The target was a DUF4440 domain-containing protein.

Target sequence: MIDNFDRTSPVGAVKYFRNCIYLGDLKGALSCFDPEGVYIERDGQEIKGLSNIEKALQSICSWKPDIQGIRQRVTIVGDLAMWIDKYLVKAKRPNGDPMEMEGVTACIMKRNIDGIWLWLVDNPFAADDIAN

Starting antibody Fv, with heavy (H:) and light (L:) chains each numbered sequentially: VH: DVQLQESGPSLVKPSQTLSLTCSVTGDVSIVHQWSWIRKFPGNRLEYMGFVNKNDTTYYNPSLKSRISITRDTSKNQYYLDLNSVTTEDTATYYCANGGLDYWGQGTLVTVSA VL: DIVLTQSPATLSVTPGNSVSLSCRASQSISGYLHWYQQKSHESPRLLIKYAIILESGIPSRFSGSGSGTDFTLSINSVETEDFGMYFCQQSNERPVTFGGGTKLEIK

Predicted complex (target, then binder):
Amino acid sequence: MIDNFDRTSPVGAVKYFRNCIYLGDLKGALSCFDPEGVYIERDGQEIKGLSNIEKALQSICSWKPDIQGIRQRVTIVGDLAMWIDKYLVKAKRPNGDPMEMEGVTACIMKRNIDGIWLWLVDNPFAADDIAN
Amino acid sequence: DVQLQESGPSLVKPSQTLSLTCSVTGDVSIVHQWSWIRKFPGNRLEYMGFVNKNDTTYYNPSLKSRISITRDTSKNQYYLDLNSVTTEDTATYYCANGGLDYWGQGTLVTVSA
Amino acid sequence: DIVLTQSPATLSVTPGNSVSLSCRASQSISGYLHWYQQKSHESPRLLIKYAIILESGIPSRFSGSGSGTDFTLSINSVETEDFGMYFCQQSNERPVTFGGGTKLEIK
Repeated sequence: MIDNFDRTSPVGAVKYFRNCIYLGDLKGALSCFDPEGVYIERDGQEIKGLSNIEKALQSICSWKPDIQGIRQRVTIVGDLAMWIDKYLVKAKRPNGDPMEMEGVTACIMKRNIDGIWLWLVDNPFAADDIAN
Repeated sequence: DVQLQESGPSLVKPSQTLSLTCSVTGDVSIVHQWSWIRKFPGNRLEYMGFVNKNDTTYYNPSLKSRISITRDTSKNQYYLDLNSVTTEDTATYYCANGGLDYWGQGTLVTVSA
Repeated sequence: DIVLTQSPATLSVTPGNSVSLSCRASQSISGYLHWYQQKSHESPRLLIKYAIILESGIPSRFSGSGSGTDFTLSINSVETEDFGMYFCQQSNERPVTFGGGTKLEIK
């Protein structure tokens, strides 16, 4: 039985992505990005191109954080979706101590020709962006 | 994991309707869209169309009103009907999921008088 | 419809050597290009999605590159199991289309 990750909805696609991150599945995580997608790093740098996005995802996947949505807003217009999510990250530091932090995403998703929702703009550090 | 298997006649006469069935087994919950593709003699592949879990269909314009793709969810079966066939419809027919990463074994259909 | 032109039509290679297969699109398809292998009497097998993403279970000797109109599938140190047909497929727009294929055969 497949997991409850229905990638034909924005919510399910995000859960699939976060599960890939939790498992350290870099290839699965990269498969969640549209080829024209942009990943925005904490410093605001826009990472474009799947090869570059793969490099940016490597450290995140090595941490295997558990990213849980607290409250989300999803607005779908045709093949585009606005995704806003307040999330909680749970992880372990290298010494084994638990670490928790919160964040806010401001993202755009695009439904591809197969009906699967992908990141077109993945901005997981939106709170940091506007705090400047 | 999921398995797809095509079945139907191997020989169809010109002007008749070609009807094929795709049976899906295994973890069917990971398949949201069911596609038909055919491979002609000479290795040319043609995407024919799909039906999805909401009964939305897409048909390749090259096939126009000749094609119908339907499903029976109680049987996990998906059907291709191609009307008014000619010898140019002789091909190996495949069913696949929407991402085209799971394919059936294919079934050769010959259209001959 | 977007036409995908694969070259060469046939490629003869001695196992252990490396090869590159070309797929050229009639218009830009960005990175919406996928590669398949089909051996005799088998169904197509997805190798690479979105030009560069190697599918699970595919040997690392396979890799893909390109964007826009020109795409390449590379096979490092070809093995006897690699012989067969190779197809590219675009998903930039409907209908999805396939290239005419490259036959990889033993020299």

All structures and outcomes here were predicted by computer, and none was tested at the bench.

The first mutant was H:Ile30Gln + H:Gly98Ile + L:Tyr32Asp. H:Ile30 had no lasting contact, and H:Gly98 grazed target Asp114. L:Tyr32, in CDR-L1, hydrogen-bonded to target Asp34 and lay against the Asp34–Pro35–Glu36 loop. The mutant was a far poorer predicted binder than the start, which remained the incumbent. It could not be placed reliably on the target. Trading an aromatic ring for a carboxylate beside acidic residues was a plausible cause, although the substitutions were not separated.

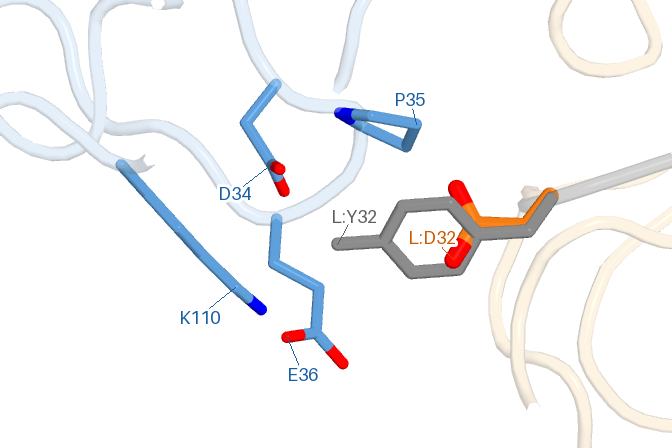
L:Tyr32Asp overlaid on the earlier pose, with the old side chain gray, the new one orange, and target Asp34, Pro35, Glu36 and Lys110 blue. In every panel, a dashed line is a polar contact in that particular model; a bond that most other predictions lack is treated as absent in the text.

H:Val28Thr changed a CDR-H1 residue that made no consistent contact. Predicted binding was about the same, and the incumbent stayed. Threonine did not engage the target either, so its hydroxyl probably had nothing to act on.

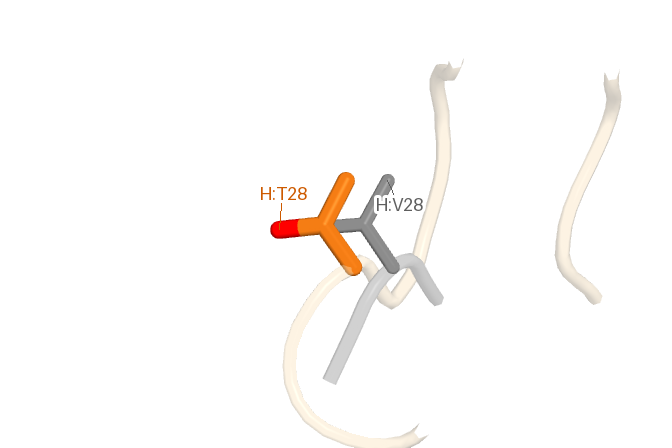
H:Val28Thr, with no target residue near enough to draw.

H:Ile30Arg put a long, positive side chain at another CDR-H1 position without a regular partner. This mutant was expected to bind about as well as the incumbent and was not kept. The arginine only brushed target Asp3, apparently too lightly for the opposite charges to matter.

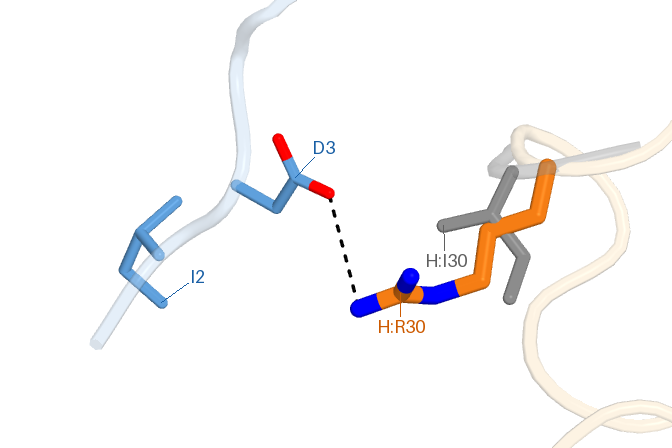
H:Ile30Arg with target Ile2 and Asp3.

L:Gly31Met replaced a CDR-L1 glycine that just reached target Pro35. The mutant was expected to be a much weaker binder, and no dependable pose emerged. Between L:Ser30 and L:Tyr32, both hydrogen-bonded to the same target loop, there was probably little room for a large side chain.

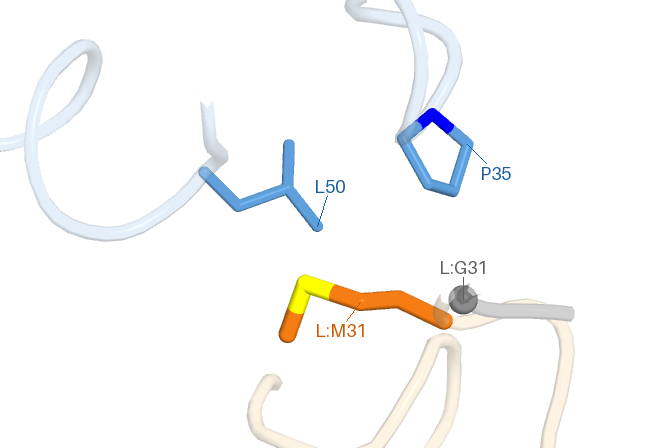
L:Gly31Met with target Pro35 and Leu50.

L:Glu93Trp + L:Arg94Ile altered CDR-L3, where the glutamate skimmed target Ile113 and the arginine rested against it. The result was a far poorer predicted binder. Its placement was uncertain, so contacts could not explain the loss, but a hydrophobic target residue evidently did not suffice to favor this hydrophobic pair.

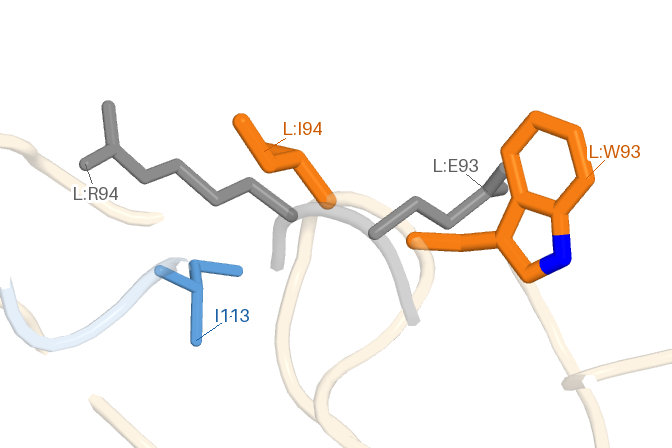
L:Glu93Trp + L:Arg94Ile overlaid on the earlier pose, with target Ile113.

H:Gly98Gln added a side chain in CDR-H3, where glycine had only grazed target Asp114. The mutant was a better predicted binder and became the incumbent. Glutamine lightly touched both Asp114 and Ile116 of the target. A neutral, polar side chain may have filled space beside this partly acidic, partly hydrophobic patch, though such faint contacts explained little.

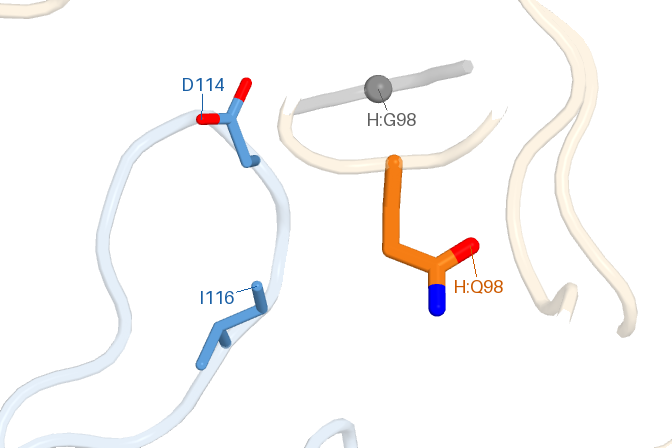
H:Gly98Gln with target Asp114 and Ile116.

L:Tyr50Glu + L:Ile53Phe changed CDR-L2. The tyrosine had leaned on target Pro35 and hydrogen-bonded to Asn112, while the isoleucine sat against Leu30 and Ser31 in a target helix. The mutant was expected to be a far weaker binder than the new incumbent, and it had no trustworthy pose. Loss of the tyrosine ring, added negative charge or crowding by phenylalanine could each have contributed.

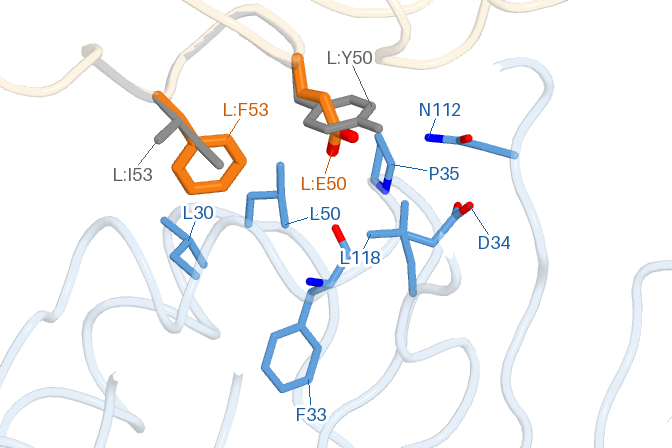
L:Tyr50Glu + L:Ile53Phe overlaid on the earlier pose, with target residues including Leu30, Pro35 and Asn112.

In H:Tyr102Phe + L:Ser30Tyr + L:Ser91Thr, the old CDR-H3 tyrosine had hydrogen-bonded to target Asp3, L:Ser30 had hydrogen-bonded to Glu36, and L:Ser91 in CDR-L3 had pressed against Ile113. This was a poorer predicted binder. H:Phe102 lost its hold on Asp3, L:Tyr30 touched Glu36 without a hydrogen bond, and L:Thr91 still met Ile113. L:Arg94 also lost a hydrogen bond to the Ile113 backbone. The missing bonds probably outweighed new packing of H:Gln33 on Asp114 and L:Tyr32 on Glu36.

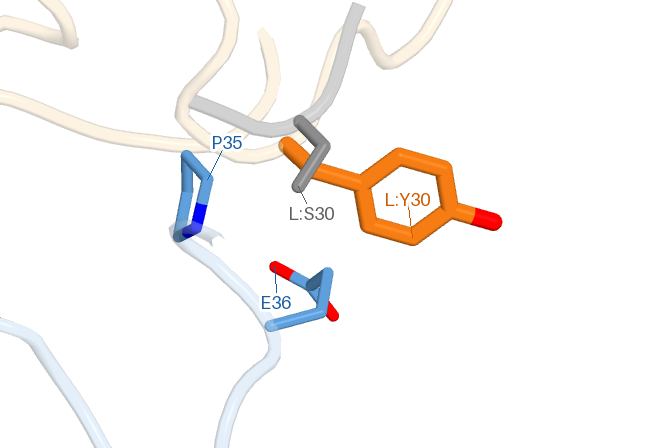
L:Ser30Tyr with target Pro35 and Glu36.

L:Ile53Gly removed the CDR-L2 side chain that covered target Leu30 and Ser31. The mutant was a much poorer predicted binder and could not be positioned with confidence. Glycine presumably gave up hydrophobic packing against the helix and may also have loosened the binder's loop.

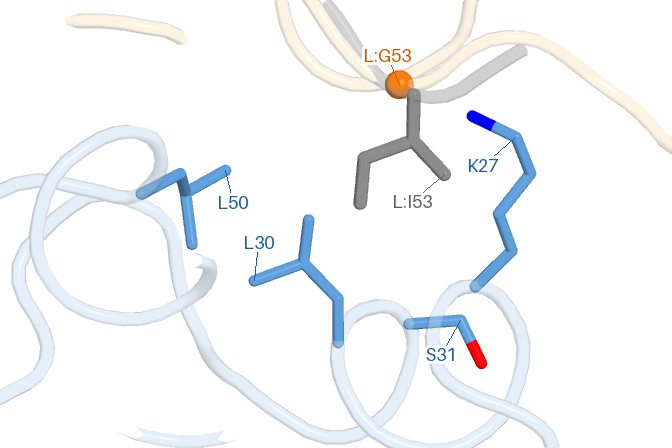
L:Ile53Gly with target Lys27, Leu30, Ser31 and Leu50.

H:Gln33Arg + H:Asn54Asp replaced a CDR-H1 glutamine in faint contact with target Ile113 and Asp114, and a CDR-H2 asparagine with no stable contact. Expected to be a stronger binder, this mutant became the incumbent, with H:Gln98 retained. H:Arg33 hydrogen-bonded to the backbone of Ile113 and Asp114 and lay against Asp114. H:Asp54 found no partner, and H:Lys53 lost its hydrogen bond to target Thr8. Arginine's reach and hydrogen-bond donors offered a likely explanation, but it was not tried alone.

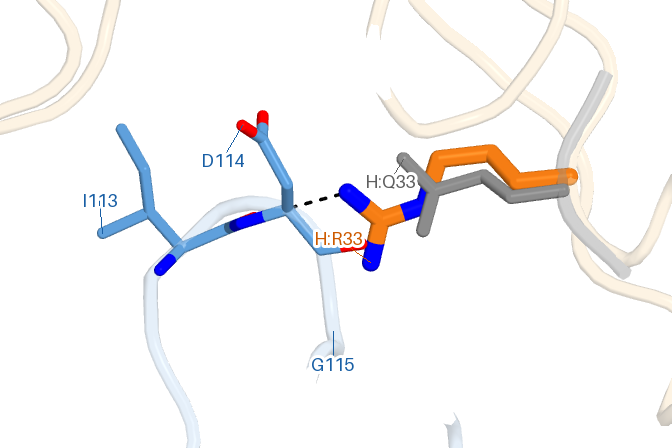
H:Gln33Arg with target Ile113, Asp114 and Gly115.

L:Gly31Asn + L:Tyr50Glu + L:Ser91Tyr changed the glycine near target Pro35, the tyrosine spanning Pro35 and Asn112, and the serine against Ile113. The combination was expected to be a much weaker binder, with no reliable pose. As in earlier mutants, enlarging L:Gly31 or making L:Tyr50 acidic accompanied a large loss, though the bulk of L:Tyr91 could also have been responsible.

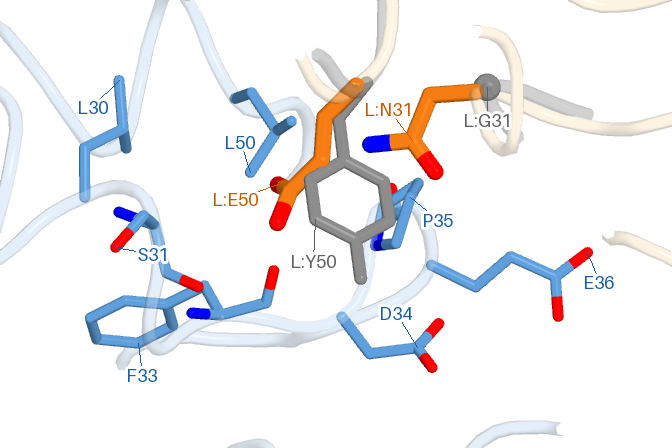
L:Gly31Asn + L:Tyr50Glu overlaid on the earlier pose, with target residues including Asp34, Pro35, Glu36 and Leu50.

H:Gln98Lys put a positive charge where glutamine had brushed target Asp114 and Ile116. The mutant was a far poorer predicted binder. No convincing pose was available to show why. Despite the nearby aspartate, the site seemed to prefer a neutral amide, perhaps because H:Arg33 already supplied positive charge there.

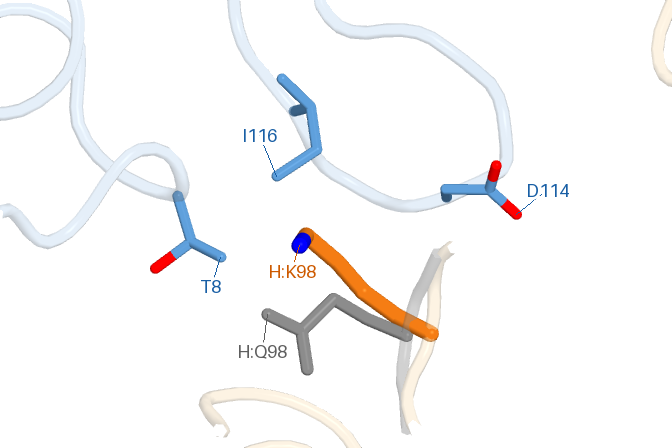
H:Gln98Lys with target Thr8, Asp114 and Ile116.

H:Asp101Glu + L:Asn92Lys + L:Val96Ala changed a CDR-H3 aspartate without persistent contacts and CDR-L3 residues at the fringe of target Ile113. This was a better predicted binder, and all three substitutions passed into the incumbent. L:Lys92 formed a salt bridge with target Glu36, while H:Glu101 stayed unengaged and L:Ala96 still skimmed Ile113. The new charge pair was the likeliest reason, although its effect was not isolated.

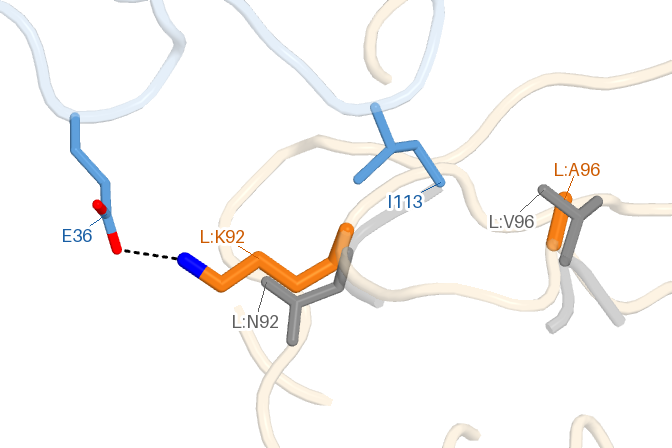
L:Asn92Lys + L:Val96Ala with target Glu36 and Ile113.

L:Tyr50Val + L:Arg94Val shortened the tyrosine that contacted target Pro35 and Asn112, and the arginine lying along Ile113. The mutant was expected to be a weaker binder. L:Val50 met target Pro35 and Leu50 but could not hydrogen-bond to Asn112, and L:Val94 stayed against Ile113. L:Tyr32 gained contact with Glu36, whereas L:Ile53 and L:Leu54 lost target Lys27. The valines' packing apparently did not make up for what was lost.

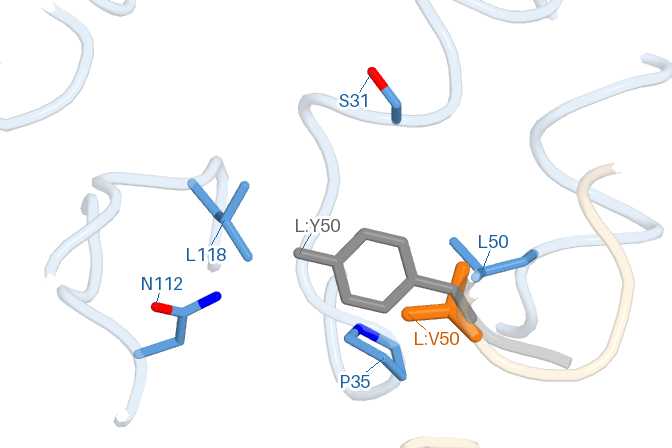
L:Tyr50Val with target Ser31, Pro35, Leu50, Asn112 and Leu118.

L:Ile52Trp enlarged a CDR-L2 residue nestled against Leu50 and Ser51 in a target helix. It was a far poorer predicted binder. Tryptophan kept only the Ser51 contact, and L:Leu54 came away from target Lys27, suggesting that the large ring displaced the loop.

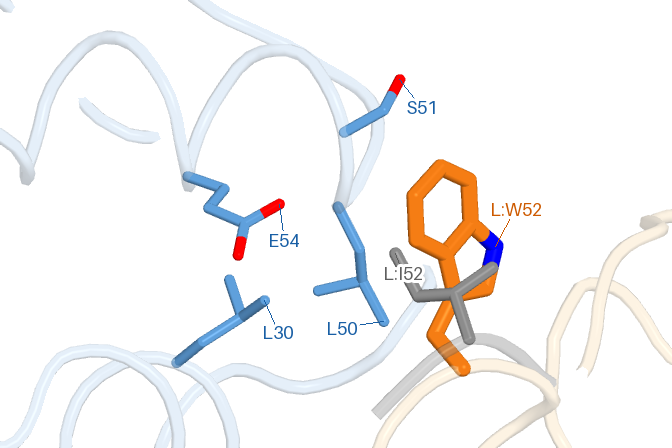
L:Ile52Trp with target Leu30, Leu50, Ser51 and Glu54.

The best design overall carried H:Gln33Arg + H:Asn54Asp + H:Gly98Gln + H:Asp101Glu + L:Asn92Lys + L:Val96Ala. It was a far better predicted binder than the start, with a confidently modelled interface.

Final sequence: VH: DVQLQESGPSLVKPSQTLSLTCSVTGDVSIVHRWSWIRKFPGNRLEYMGFVNKDDTTYYNPSLKSRISITRDTSKNQYYLDLNSVTTEDTATYYCANQGLEYWGQGTLVTVSA VL: DIVLTQSPATLSVTPGNSVSLSCRASQSISGYLHWYQQKSHESPRLLIKYAIILESGIPSRFSGSGSGTDFTLSINSVETEDFGMYFCQQSKERPATFGGGTKLEIK

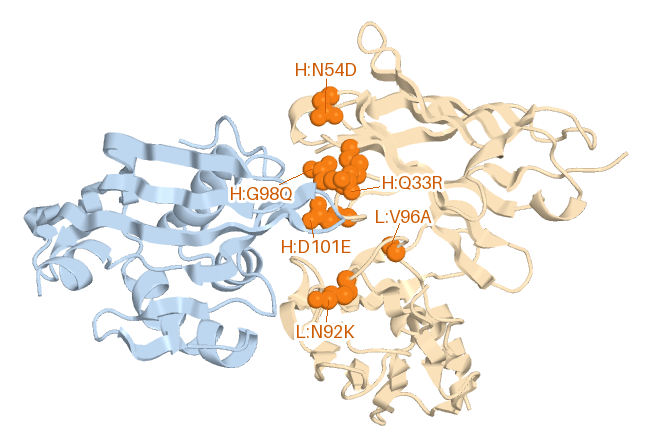
The final complex, with the target pale blue, the binder pale orange and side chains that differ from the start as orange spheres.

The predictions favored hydrogen-bond donors and well-placed positive charges facing the target's acidic loops. L:Ser30, L:Tyr32 and L:Lys92 held the Asp34–Glu36 loop, H:Lys53 paired with Asp6, and H:His32 rested on Asp6 and Thr8. Around target Ile113 and Asp114, the preferred arrangement had H:Arg33 reaching the backbone, L:Ser91 and L:Arg94 against Ile113, and neutral H:Gln98 against Ile116. In CDR-L2, it had L:Tyr50 offering a ring to Pro35 and a hydrogen bond to Asn112, with aliphatic L:Ile52, L:Ile53 and L:Leu54 covering the target helices.

Single substitutions argued against bulk at L:31, tryptophan at L:52, glycine at L:53 and lysine at H:98. Less directly, combined ones argued against acidic replacements for L:Tyr32 or L:Tyr50, a hydrophobic pair at L:93 and L:94, and giving up hydrogen bonds for packing alone.